Scientist: The target is A-type ATP synthase subunit F from Methanococcoides burtonii: MELAVVGSSEFVTGFRLAGIKKIYEAKSDELESVVTKVLKDSDVGIFVIHEDDFNKLPEILRDTLSESVDPTVVTLGGTGESSNLREKIKQSVGVDLWK

The starting design is a 66-residue minibinder: MSRRRRRRLLKKLIKELFVGTHAAHAFLSARGAGFSVEEAKEIAEEVIEEAKEIADKMLKEIDEQD

In silico complex, binder last:
């Protein structure tokens, strides 16, 4: 089970530095294709995408990502504030980790 | 998959998500502030080390609640 990140070069750079292996650098016209590839990858447990890129996707894909449990989809806004992240992790991964 | 194995895998992913998100924040913020790519990478690398320590403490606290 792995974490995947989709986004612009600058969005993914920090994830790459942190050692994330499944980095999918994508321009706006590549987003639909790349997101579809990640959804088909059974090794991906968490899928990270910037809110701006998420909003560029067709409605069907946005709905699919919003309803997905496996992979768990995390959208990050702005510059990814840490306080929002803790709550998003809690909501996305469930109660098991924070009983 | 067993509950123990699933929990271990999720903790690994949560650490990667936490550290990676903080690194992305640091890089993007530094670039937005006008730092070069190289400078922003250095800033992000420092944040990565700090974020790893924080993530380890957070995950240890979760273990203690079991």
């Amino acid at each position: 089970m792995e974490l995947a990140v989709v986004g612009s070069s600058e969005f993914v750079t920090g994830f790459r530095l942190a050692g994330i292996k499944k980095i999918y650098e994508a321009k706006s016209d590549e987003l639909e294709s790349v997101v579809t590839k990640v959804l088909k990858d059974s090794d991906v447990g968490i899928f990270v995408i910037h809110e701006d890129d998420f909003n560029k996707l067709p409605e069907i894909l946005r709905d699919t990502l919003s309803e997905s449990v496996d992979p768990t989809v995390v959208t990050l806004g702005g510059t990814g504030e840490s306080s929002n992240l803790r709550e998003k992790i809690k909501q996305s991964v469930g109660v098991d980790l924070w009983k | 998959m067993s509950r123990r194995r699933r929990r271990r895998l999720l903790k690994k992913l949560i650490k990667e998500l936490f550290v990676g998100t903080h690194a992305a924040h640091a890089f993007l913020s530094a670039r937005g502030a006008g730092f070069s790519v190289e400078e922003a990478k250095e800033i992000a690398e420092e944040v990565i080390e700090e974020a790893k320590e924080i993530a380890d403490k957070m995950l240890k606290e979760i273990d203690e609640q079991d």

How does it sit?

Colleague: All structures and binding outcomes here are computed, not measured. The binder's first helix lays Leu13, Ile14 and Leu17 against a hydrophobic surface including target Leu3, Ile46 and Ile89, while its Arg31 pairs with target Glu10. The second helix touches target Leu17, Ala18 and Trp98.

Scientist: The first step is R7H+K11F+T21M. Binder Arg7 hydrogen-bonds to the target's Asp96 backbone, Lys11 touches its Leu97, and Thr21 its Leu76 and Leu85. What happens?

Colleague: The predicted effect is negative. His7 and Phe11 meet target Val93, and Met21 adds target Phe15. Losing the hydrogen bond and binder Arg6's salt bridge to Asp96 may outweigh that packing.

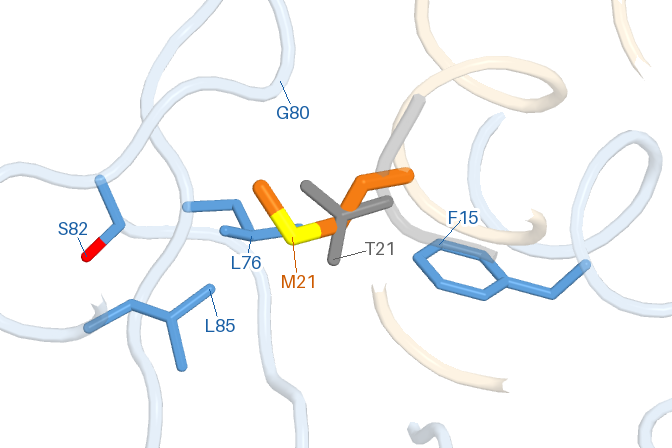
T21M near target Phe15, Leu76 and Leu85, with the old side chain gray, the new orange and target residues blue. Dashes in these pictures mark polar contacts in a single prediction; the discussion ignores those that don't recur across predictions.

Scientist: And I14F+T21I? Ile14 touches target Ile89, Val93 and Leu97; Thr21, target Leu76 and Leu85.

Colleague: Slightly positive in the prediction, so this becomes the parent. Phe14 trades target Leu97 for Trp98, and Ile21 adds target Phe15 and Ile89. Both plausibly suit this nonpolar surface.

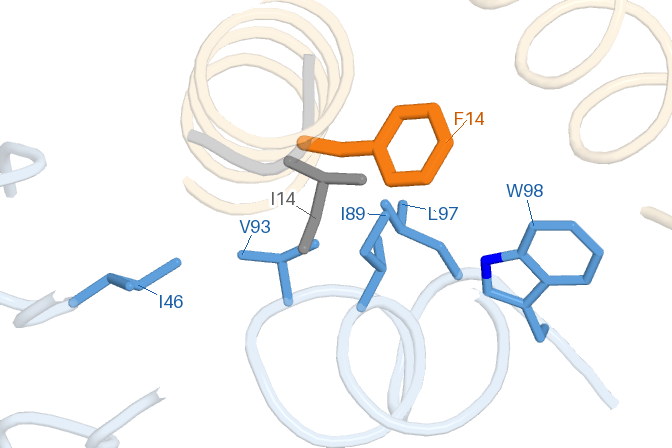
I14F beside target Ile89, Val93, Leu97 and Trp98.

Scientist: What about A23I+L28Y? Ala23 rests on target Gly14, and Leu28 on target Glu10, Phe11 and Thr79.

Colleague: The prediction is negative. Ile23 adds target Ala18, Tyr28 meets target Glu10 and Gly78, and the binder shifts. The extra bulk may not fit the original arrangement.

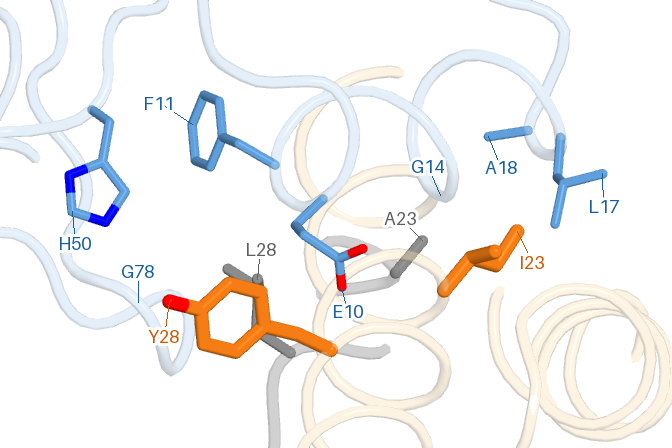
A23I+L28Y near target Glu10, Gly14, Ala18 and Gly78.

Scientist: Next is A24L+D66N. Ala24 touches target Phe15, while Asp66 has no steady partner.

Colleague: The predicted effect is neutral, and the parent stays. Leu24 adds target Phe11 and Gly80, and Asn66 hydrogen-bonds to the target's Leu97 backbone. Packing lost by binder Ile21 and Leu28 may offset this.

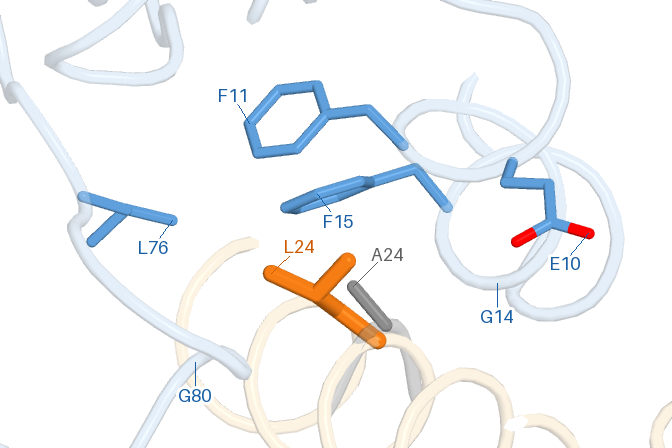
A24L beside target Phe11, Phe15 and Gly80.

Scientist: And R6Q+E16M? Arg6 forms a salt bridge with target Asp96, and Glu16 touches target Ile20.

Colleague: Essentially no change is predicted, so neither is kept. Gln6 only grazes Asp96, while Met16 adds target Gly19, perhaps an even trade.

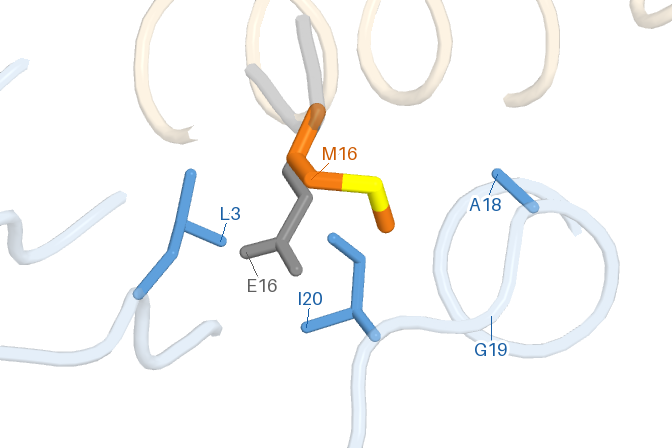
E16M near target Gly19 and Ile20.

Scientist: How about L10G+A24S+E45R? Leu10 lies against target Asp96 and Leu97, Ala24 against target Phe15, and Glu45 brushes target Leu17.

Colleague: This has a positive predicted effect and becomes the parent. Ser24 keeps Phe15 and hydrogen-bonds to the target's Phe11 backbone, while Gly10 and Arg45 make little contact. A small hydroxyl reaching a backbone partner could explain it, though no mutation is isolated.

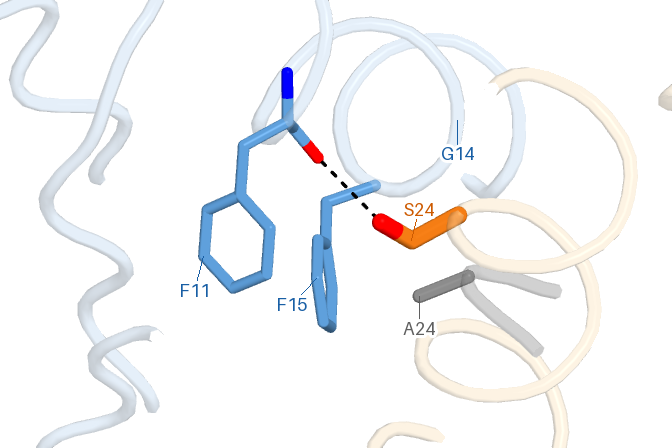
A24S beside target Phe11, Gly14 and Phe15.

Scientist: What does F14G+I48L do? Phe14 now contacts target Leu85, Ile89, Leu97 and Trp98; Ile48, target Leu17 and Ala18.

Colleague: Its predicted effect is strongly negative. Leu48 keeps the same partners, but Gly14 hardly reaches the target. Removing the ring probably leaves a hydrophobic gap, and glycine may loosen the helix.

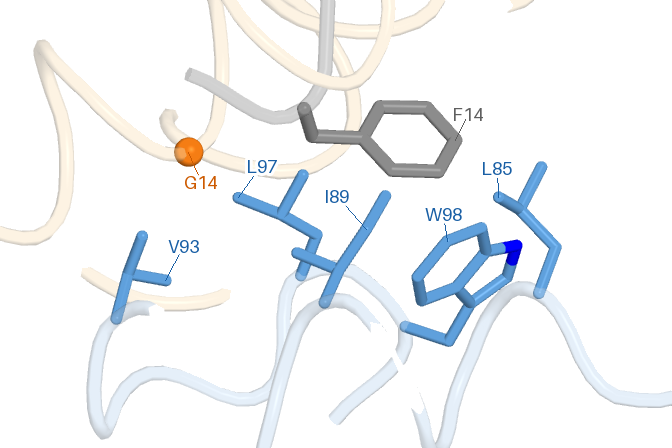
F14G near target Leu85, Ile89, Leu97 and Trp98.

Scientist: And F18L+I62W? Phe18 touches target Leu85, and Ile62 target Leu97 and Trp98.

Colleague: It comes out negative in the prediction. Leu18 retains Leu85, and Trp62 meets target Arg86 and Trp98. Binder Phe14 loses Trp98, so the new ring may compete for it.

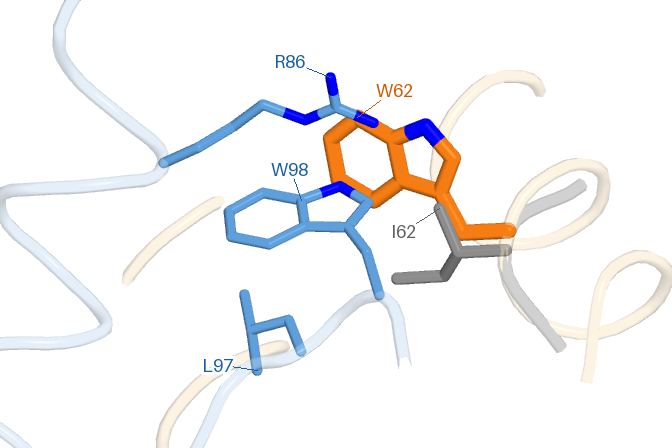
I62W beside target Arg86, Leu97 and Trp98.

Scientist: Next, F14I+S24G. Phe14 sits among target Leu85, Ile89, Leu97 and Trp98, and Ser24 bonds to the target's Phe11 backbone.

Colleague: A large negative effect is predicted. Ile14 keeps only Ile89 and Leu97, and Gly24 loses the hydrogen bond. Two separate anchors probably weaken together.

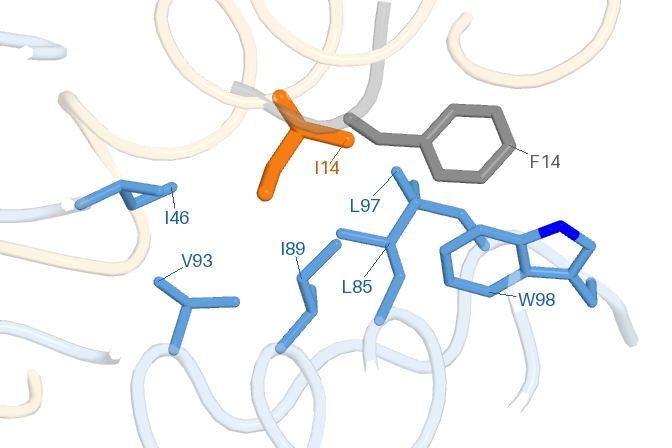
F14I near target Leu85, Ile89, Leu97 and Trp98.

Scientist: What about E16Q+D66N? Glu16 touches target Ile20, and Asp66 skims target Lys99.

Colleague: The predicted effect is slightly positive, making this the parent. Gln16 keeps Ile20. Asn66 hydrogen-bonds to the backbone of target Leu97 and Lys99, and binder Arg7 also bonds to the latter. An amide can donate hydrogen bonds where aspartate cannot, which may help, although D66N with A24L was neutral.

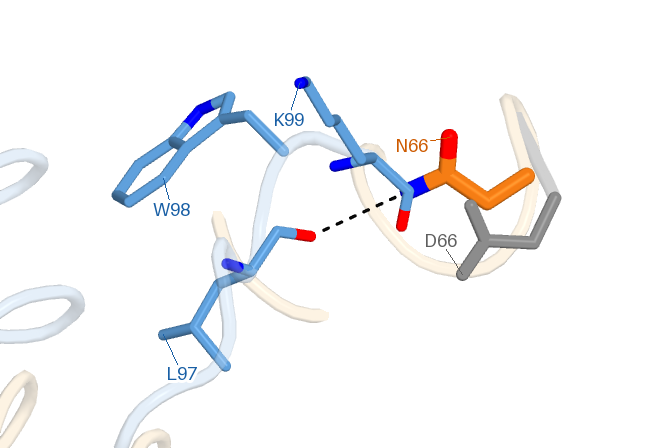
D66N beside target Leu97, Trp98 and Lys99.

Scientist: And R7W+K11M+F14L? Arg7 bonds to that same target backbone, Lys11 touches target Leu97, and Phe14 target Leu85, Ile89 and Trp98.

Colleague: Here the prediction is negative. Trp7 and Met11 find no steady partners, Leu14 merely brushes target Val93, and the binder shifts. Its hold on the target's tail seems to loosen.

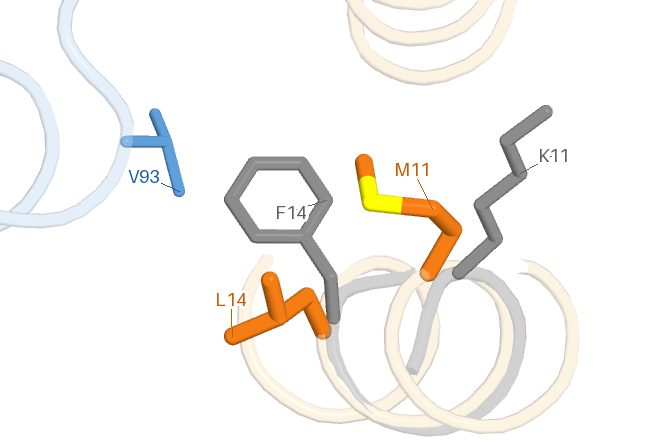
K11M and F14L near target Val93, with the old binder laid onto the new pose.

Scientist: What of Q16E+I21T? Gln16 touches target Ile20, and Ile21 target Phe15, Leu76 and Leu85.

Colleague: The predicted effect is neutral, so the parent stands. Glu16 keeps Ile20, while Thr21 retains only Leu76. Tolerating both reversions hints that I14F and D66N mattered more in their respective steps.

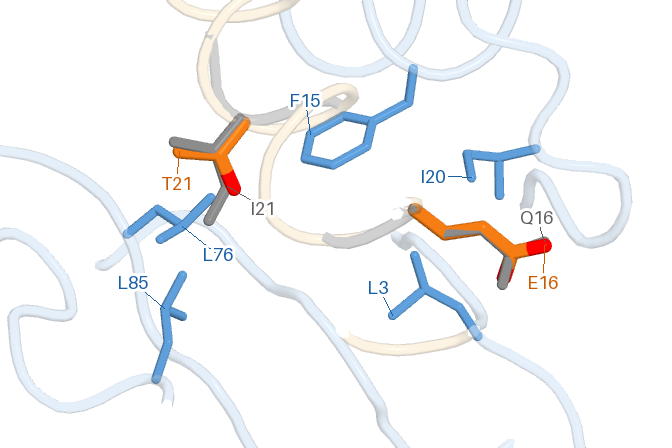
Q16E+I21T near target Phe15, Ile20, Leu76 and Leu85.

Scientist: And R6F+L17Y? Binder Arg6 rests on target Val95, and binder Leu17 on target Leu3, Ile46 and Leu85.

Colleague: Strongly negative, by the prediction. Phe6 makes little contact, Tyr17 trades Leu85 for target Val48, Val74 and Ser92, and the binder moves. A larger, polar-tipped ring may fit poorly in leucine's hydrophobic site.

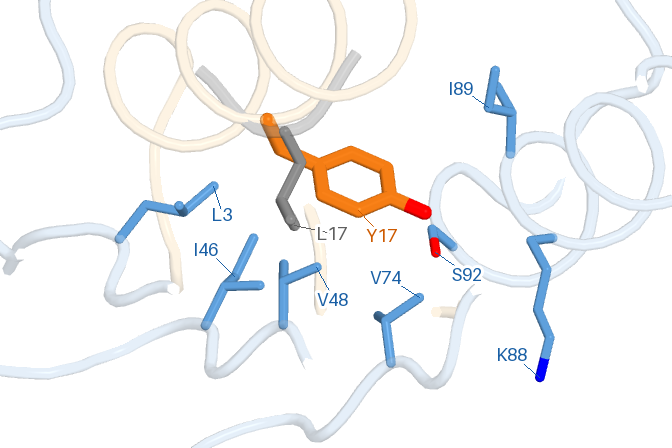
L17Y near target Leu3, Ile46, Val48, Val74 and Ser92, with the old binder laid onto the new pose.

Scientist: How about F14I+I21T? Phe14 contacts target Leu85, Ile89 and Trp98; Ile21, target Phe15, Leu76 and Leu85.

Colleague: A negative effect is predicted. Ile14 keeps those partners, and Thr21 touches target Leu76 and Gly80. Since I21T was tolerated alongside Q16E, F14I is the likelier cause, though its unchanged partners don't explain why.

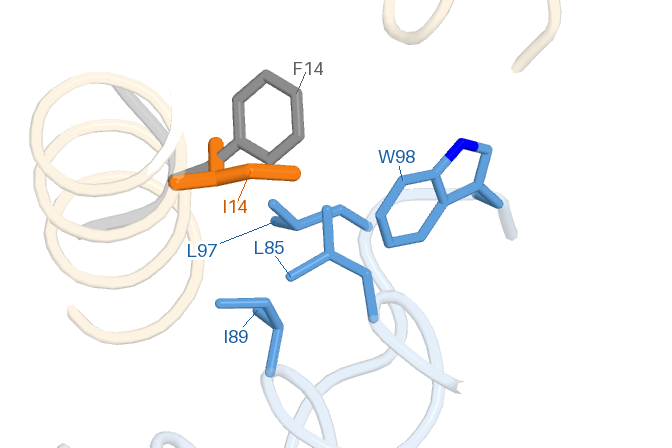
F14I beside target Leu85, Ile89 and Trp98.

Scientist: Which design is best overall?

Colleague: The parent carrying L10G+I14F+E16Q+T21I+A24S+E45R+D66N, predicted to be far better than the start, with a confidently modelled interface: MSRRRRRRLGKKLFKQLFVGIHASHAFLSARGAGFSVEEAKEIAREVIEEAKEIADKMLKEIDEQN

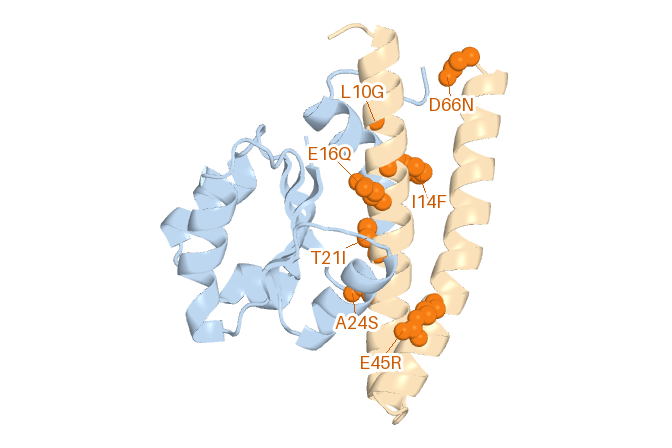
The final complex, with the target pale blue, the binder pale orange and side chains that differ from the start as orange spheres.

Scientist: So what does this target want?

Colleague: The mutations came in groups, so individual roles are inferred. The predictions favor phenylalanine at binder position 14, against target Leu85, Ile89 and Trp98, and leucine at 17, against target Leu3 and Ile46. They also favor hydrogen bonds to the target's backbone, from binder Ser24 to its Phe11 and from binder Arg7 and Asn66 to its tail. Binder positions 16 and 21 look more forgiving. Avoid shrinking binder Phe14, and be wary of replacing Arg7 with a ring or adding bulk at 17, 23, 28 or 62.